# Reshaping a minibinder against a Kurthia zopfii transposase

The target was a protein from Kurthia zopfii annotated as "transposase and inactivated derivatives", possibly a single domain of it: MHCIFNLPENLNVEFFEGDLFVTPPKLQNCFCEGRLHMHEKRVQAIKHSYTFESGVVMIHLMIRTYRCSCCKHQFTCDGQLGVQKGTTQNFRQIAVDYAEATSLQKAALKFSTPKSTIWHWQKQLSFQ

The starting design was a helical minibinder of 64 residues: QSEKIIRKFKRIYAKLLIKADDDPDKALEVVQEFINTAGPEERKLLEKMYPIVKKKVEKIKAQQ

The site to keep in mind consisted of target strands and adjoining loops. The strands offered hydrophobic residues such as Phe16, Phe21, Val43 and Met62 alongside charged ones such as Glu14, Lys41 and Arg64, while the loops carried Glu17, Pro24, Pro25 and Lys26.

All structures and binding outcomes here were computed, and none was measured. Each mutant carried one change to the binder and was compared with the current lead, initially the starting design, which had no reliably predicted binding position.

## Asp21→Ser

Asp21→Ser, in the binder's first helix, ranked lower than the start. Neither design settled convincingly on the target, so contacts could not explain the difference. Asp21 stayed.

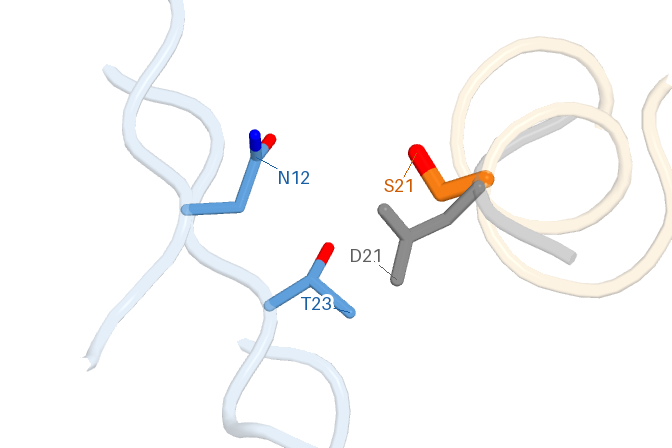
Asp21→Ser near target Asn12 and Thr23, with the old binder laid onto the new pose, the old side chain gray, the new one orange and target residues blue. In every panel, a dashed line is a polar contact in that particular model; the text goes by what most predictions agree on, which may be fewer bonds.

## Asp21→Ala

With Asp21→Ala, predicted binding was reduced. This mutant also lacked a trustworthy pose, leaving no structural account of why removing the carboxylate hurt. The starting design remained the current lead.

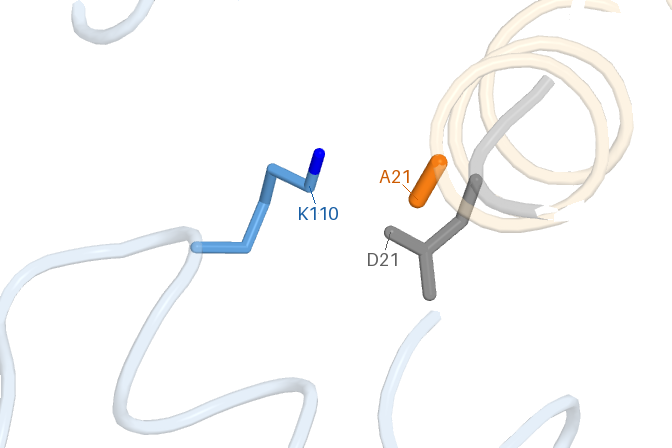
Asp21→Ala near target Lys110, with the old binder laid onto the new pose.

## Lys59→Phe

Lys59→Phe, in the third helix, ranked far higher. A well-defined complex now appeared, with the new ring resting against target Asn12, Thr23, Pro24 and Pro25. Proline rings make good partners for aromatic side chains, and replacing a flexible, charged lysine probably gave the helix an anchor. This mutant became the current lead.

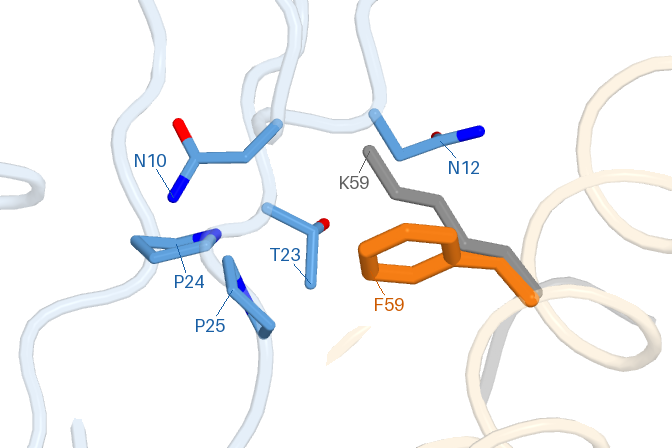
Lys59→Phe among target Asn10, Asn12, Thr23, Pro24 and Pro25, with the old binder laid onto the new pose.

## Ala14→Val

The modelled interaction got weaker with Ala14→Val in the first helix. Valine touched target Val43, as alanine had. Binder Phe59 picked up target Leu11, but binder Lys10 lost target Phe21 and binder Ile18 lost target Arg42. The extra bulk may have nudged a closely seated helix, and alanine was kept.

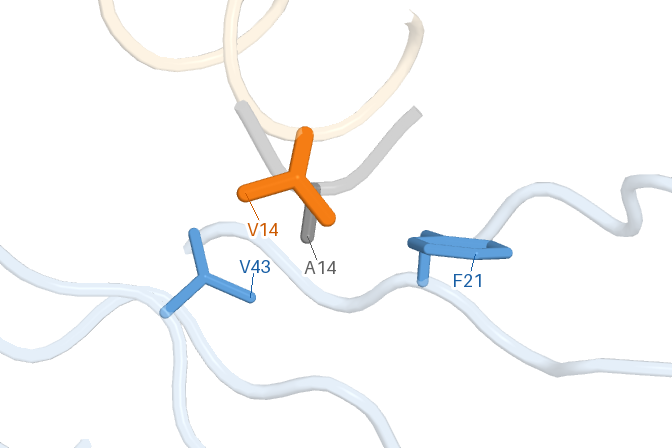
Ala14→Val beside target Phe21 and Val43.

## Ala14→Trp

Ala14→Trp greatly reduced predicted binding. Tryptophan reached beyond target Val43 to Gln44, Ala45 and His60, hydrogen-bonding to the histidine, and binder Phe59 again gained target Leu11. However, binder Ile6 came away from target Glu17, and binder Phe9 and Lys10 from target Phe16. Like valine, it suggested that added bulk here disturbed the rest of the helix, so alanine stayed.

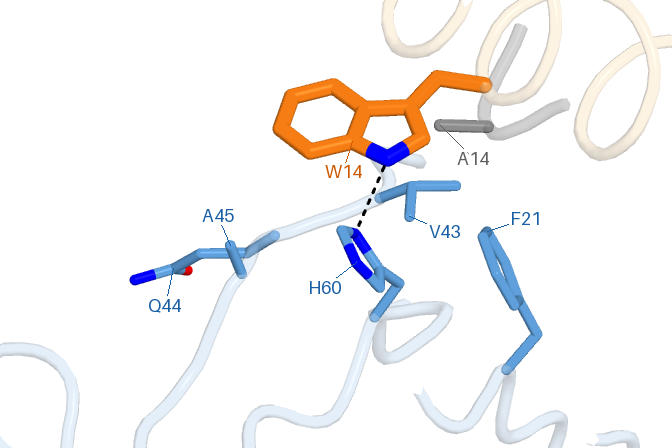
Ala14→Trp with target Phe21, Val43, Gln44, Ala45 and His60.

## Phe59→Met

Phe59→Met ranked far lower. Methionine held on to target Asn12 but lost Thr23 and both prolines. Binder Gln63 also let go of target Pro25 and the Lys26 backbone, and binder Lys55 left target Glu14. A flexible hydrophobic chain apparently could not replace the flat ring, which was retained.

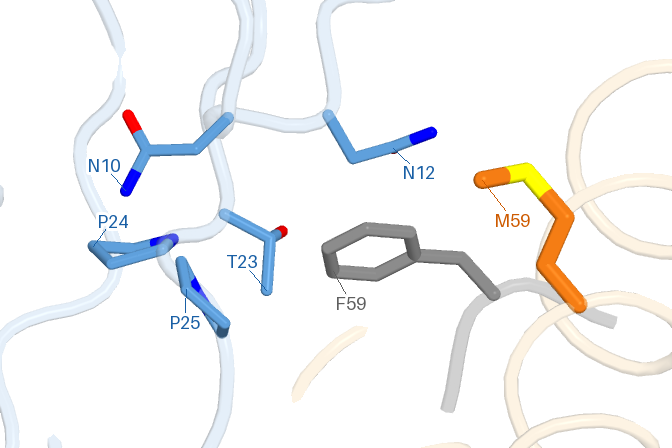
Phe59→Met facing target Asn10, Asn12, Thr23, Pro24 and Pro25.

## Lys48→Tyr

Predicted binding was reduced by Lys48→Tyr in the third helix. The lysine had formed a salt bridge with target Glu17, whereas tyrosine leaned on target Phe16. The charge pair seemed worth more than the aromatic contact, and Lys48 remained.

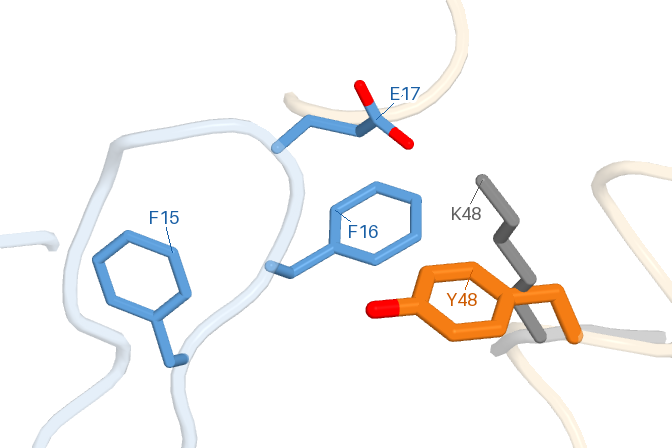
Lys48→Tyr near target Phe15, Phe16 and Glu17.

## Lys55→Tyr

Lys55→Tyr, further along that helix, made the modelled interaction much weaker. Tyrosine preserved lysine's contact with target Glu14 and added Asn12, while binder Phe9 lost target Phe16. Removing a positive charge beside a glutamate may have mattered, although no salt bridge had been modelled there. The current lead stood.

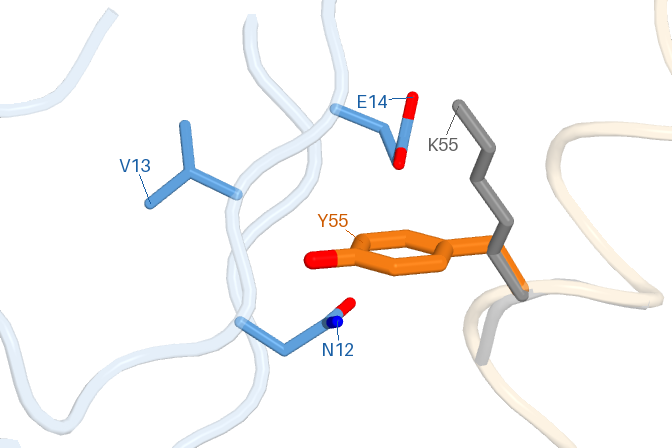
Lys55→Tyr beside target Asn12, Val13 and Glu14.

## Asp22→Asn

The Asp22→Asn mutant, altered in the first helix, ranked lower. A salt bridge to target Lys41 became a hydrogen bond with the same residue. Because the two side chains are nearly identical in shape, the lost charge was the likely cause. Asp22 was kept.

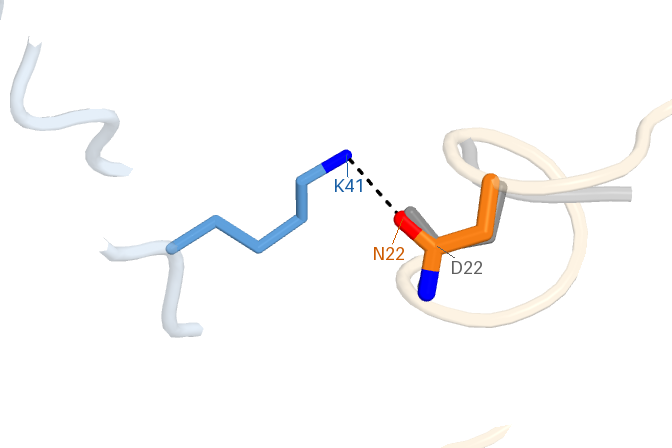
Asp22→Asn opposite target Lys41.

## Gln63→Glu

Gln63→Glu, near the binder's C-terminus, sharply reduced predicted binding. Both residues lay against target Pro25 and hydrogen-bonded to the backbone of target Lys26, so the contacts did not explain the drop. The neutral amide stayed.

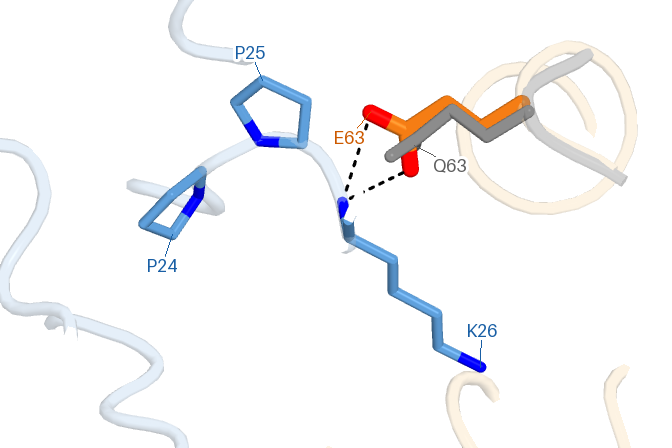
Gln63→Glu alongside target Pro24, Pro25 and Lys26.

## Phe59→Arg

With Phe59→Arg, the modelled interaction became far weaker. Arginine traded the ring's packing for a hydrogen bond to target Asn12 and a salt bridge to target Glu14, which also gained a hydrogen bond from binder Tyr13. Meanwhile binder Ile52 and Lys55 lost that glutamate, and binder Gln63 lost target Pro25. The new polar bonds apparently could not compensate for leaving the prolines uncovered, and Phe59 remained.

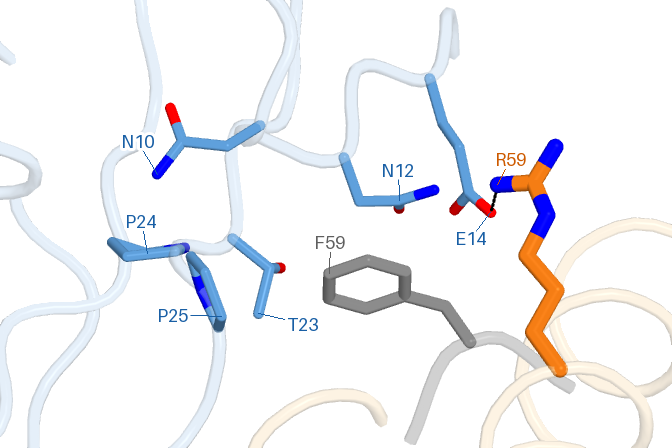
Phe59→Arg with target Asn10, Asn12, Glu14, Thr23, Pro24 and Pro25.

## Asp21→Tyr

Asp21→Tyr ranked far lower, and the mutant could no longer be placed reliably. In the current lead, the aspartate formed salt bridges with target Lys26, Lys41 and Arg64, touched Lys41 and Met62, and hydrogen-bonded to Lys26 through its own backbone. This basic cluster appeared to need a negative charge, consistent with the earlier serine and alanine results. Asp21 was retained.

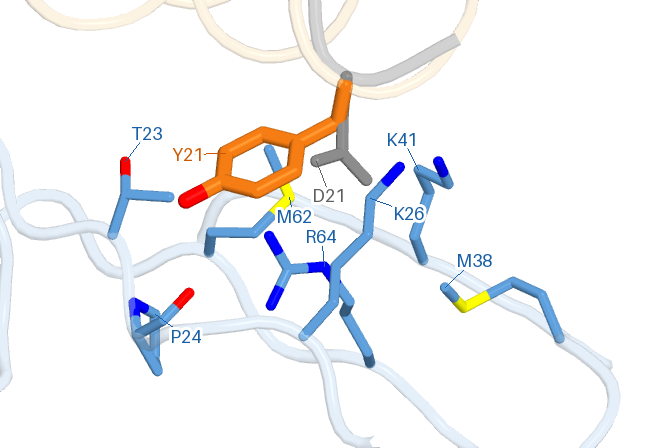
Asp21→Tyr laid onto the earlier design's pose, with target Thr23, Pro24, Lys26, Met38, Lys41, Met62 and Arg64.

## Leu17→Phe

Leu17→Phe, in the first helix, greatly reduced predicted binding. Like leucine, the ring touched only target Phe21. Binder Phe59 gained target Leu11, but binder Phe9 lost target Phe16 and binder Ile18 lost target Arg42. A rigid ring may have shifted the helix without finding new partners, and the change was dropped.

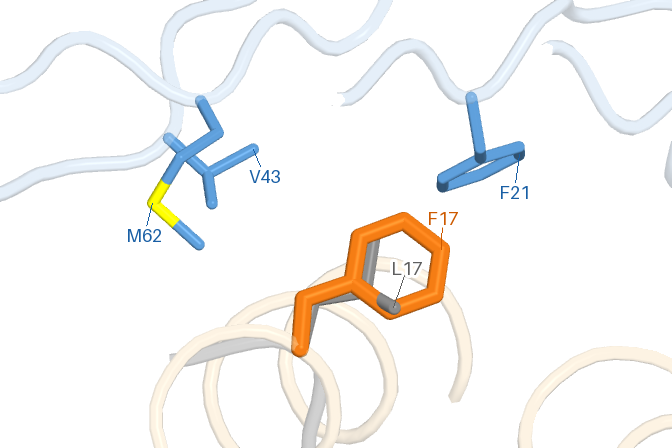
Leu17→Phe near target Phe21, Val43 and Met62.

## Lys10→Met

The modelled interaction weakened greatly with Lys10→Met, also in the first helix. Lysine had lain along target Phe16, Glu17, Asp19 and Phe21, forming a salt bridge with Asp19 and a hydrogen bond to the Glu17 backbone. Methionine kept only the packing against Asp19 and Phe21, and binder Ile6, Phe9 and Ile18 lost contacts too. The charged tip probably pinned this part of the helix, so Lys10 stayed.

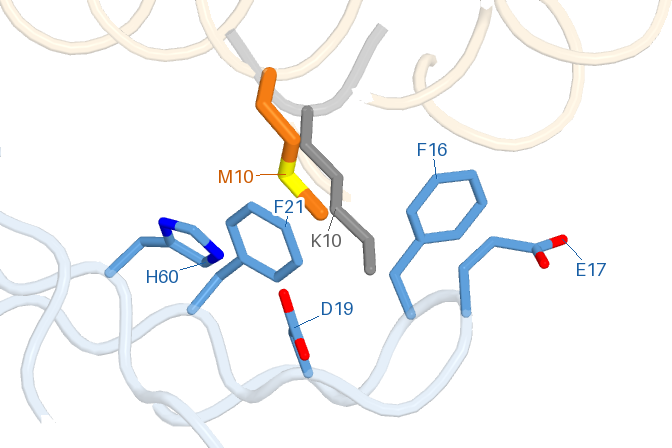
Lys10→Met among target Phe16, Glu17, Asp19, Phe21 and His60.

## Leu17→Met

Leu17→Met improved predicted binding. Methionine kept leucine's contact with target Phe21 and extended to target Val43 and Met62, while binder Ile18 also reached that Met62. An unbranched, flexible chain seemed able to follow this hydrophobic surface where leucine and phenylalanine could not. The mutant, carrying Met17 and Phe59, became the current lead.

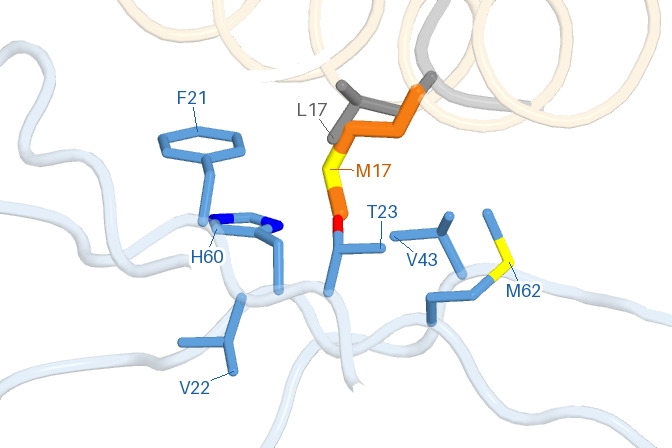
Leu17→Met with target Phe21, Val22, Thr23, Val43, His60 and Met62.

## Phe59→Met alongside Met17

Phe59→Met, now made in the Met17 background, ranked far lower. Once more methionine touched only target Asn12, giving up Thr23, Pro24 and Pro25, and binder Gln63 lost target Pro25 and the Lys26 backbone. The repeated pattern suggested that the ring also held the helix's end against the loop. Phe59 stayed.

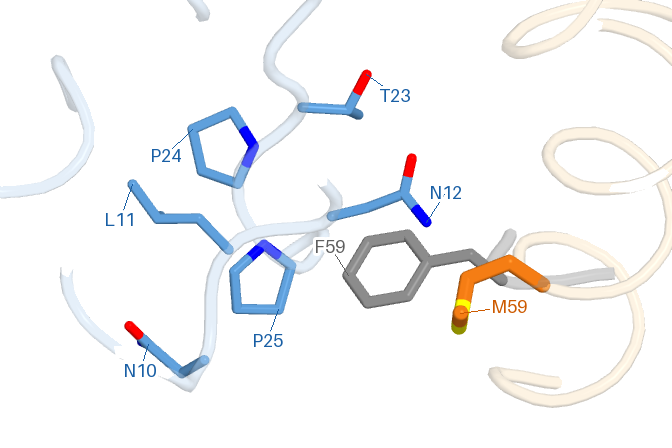
Phe59→Met near target Asn10, Leu11, Asn12, Thr23, Pro24 and Pro25.

## Tyr13→Leu

The modelled interaction got stronger with Tyr13→Leu in the first helix. Leucine touched target Phe16 and Phe21, just as tyrosine had. Elsewhere, binder Lys56 gained packing against target Asn12, and binder Ile18 lost target Met62. A smaller, wholly nonpolar side chain may have let the binder settle better, though the contacts left the reason uncertain. Leu13 joined Met17 and Phe59 in the current lead.

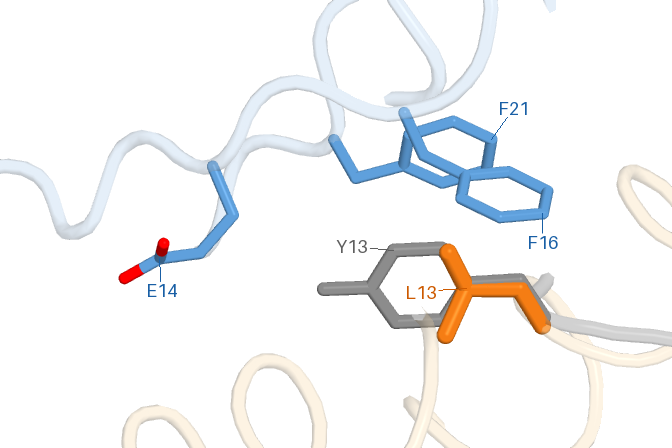
Tyr13→Leu against target Glu14, Phe16 and Phe21.

## Phe59→Tyr

Phe59→Tyr left predicted binding essentially unchanged. Tyrosine reproduced the ring's packing on target Leu11, Asn12, Thr23, Pro24 and Pro25 and added a hydrogen bond to the backbone of target Asn10, while binder Lys56 lost its packing on target Asn12. The ring seemed to be what counted, with no net gain from the hydroxyl. Phenylalanine was kept.

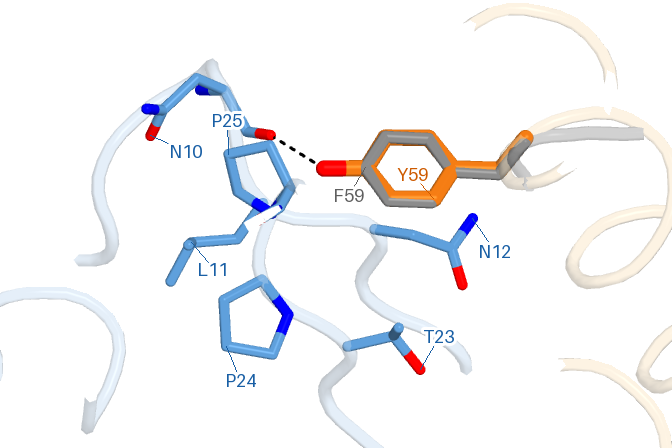
Phe59→Tyr among target Asn10, Leu11, Asn12, Thr23, Pro24 and Pro25.

## The final design and what the target wanted

The best design overall combined Lys59→Phe, Leu17→Met and Tyr13→Leu: QSEKIIRKFKRILAKLMIKADDDPDKALEVVQEFINTAGPEERKLLEKMYPIVKKKVEFIKAQQ

It ranked far higher than the start and had a confidently predicted interface, built from its first and third helices.

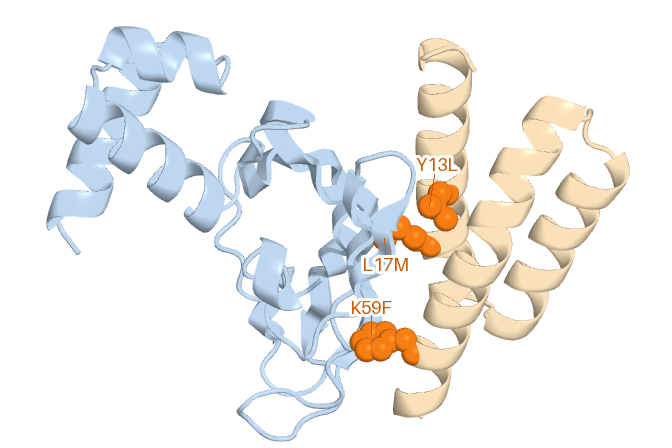
The whole final complex, with the target pale blue, the binder pale orange and the side chains that differ from the start shown as orange spheres.

Above all, the predictions favored an aromatic ring at binder position 59, phenylalanine or tyrosine, against the target's Pro24–Pro25 loop, with a neutral Gln63 nearby. Over the hydrophobic strands, they favored a small Ala14 at target Val43, a leucine at binder position 13 against target Phe16 and Phe21, and a flexible methionine at binder position 17 spanning target Phe21, Val43 and Met62.

Around that core, they favored complementary charges. Binder Asp21 faced target Lys26, Lys41 and Arg64, and binder Asp22 shared that Lys41. Binder Lys10, Lys48 and Lys55 met target Asp19, Glu17 and Glu14, respectively. Binder Ile52 and Lys56 also lay across the strands, but were never varied.

The changes to avoid, by these predictions, were removing those charges, enlarging binder position 14, placing phenylalanine at 17 or glutamate at 63, and replacing the ring at 59 with a flexible chain. Extra contacts at a changed residue were no guarantee of better predicted binding, especially when its neighbours lost theirs.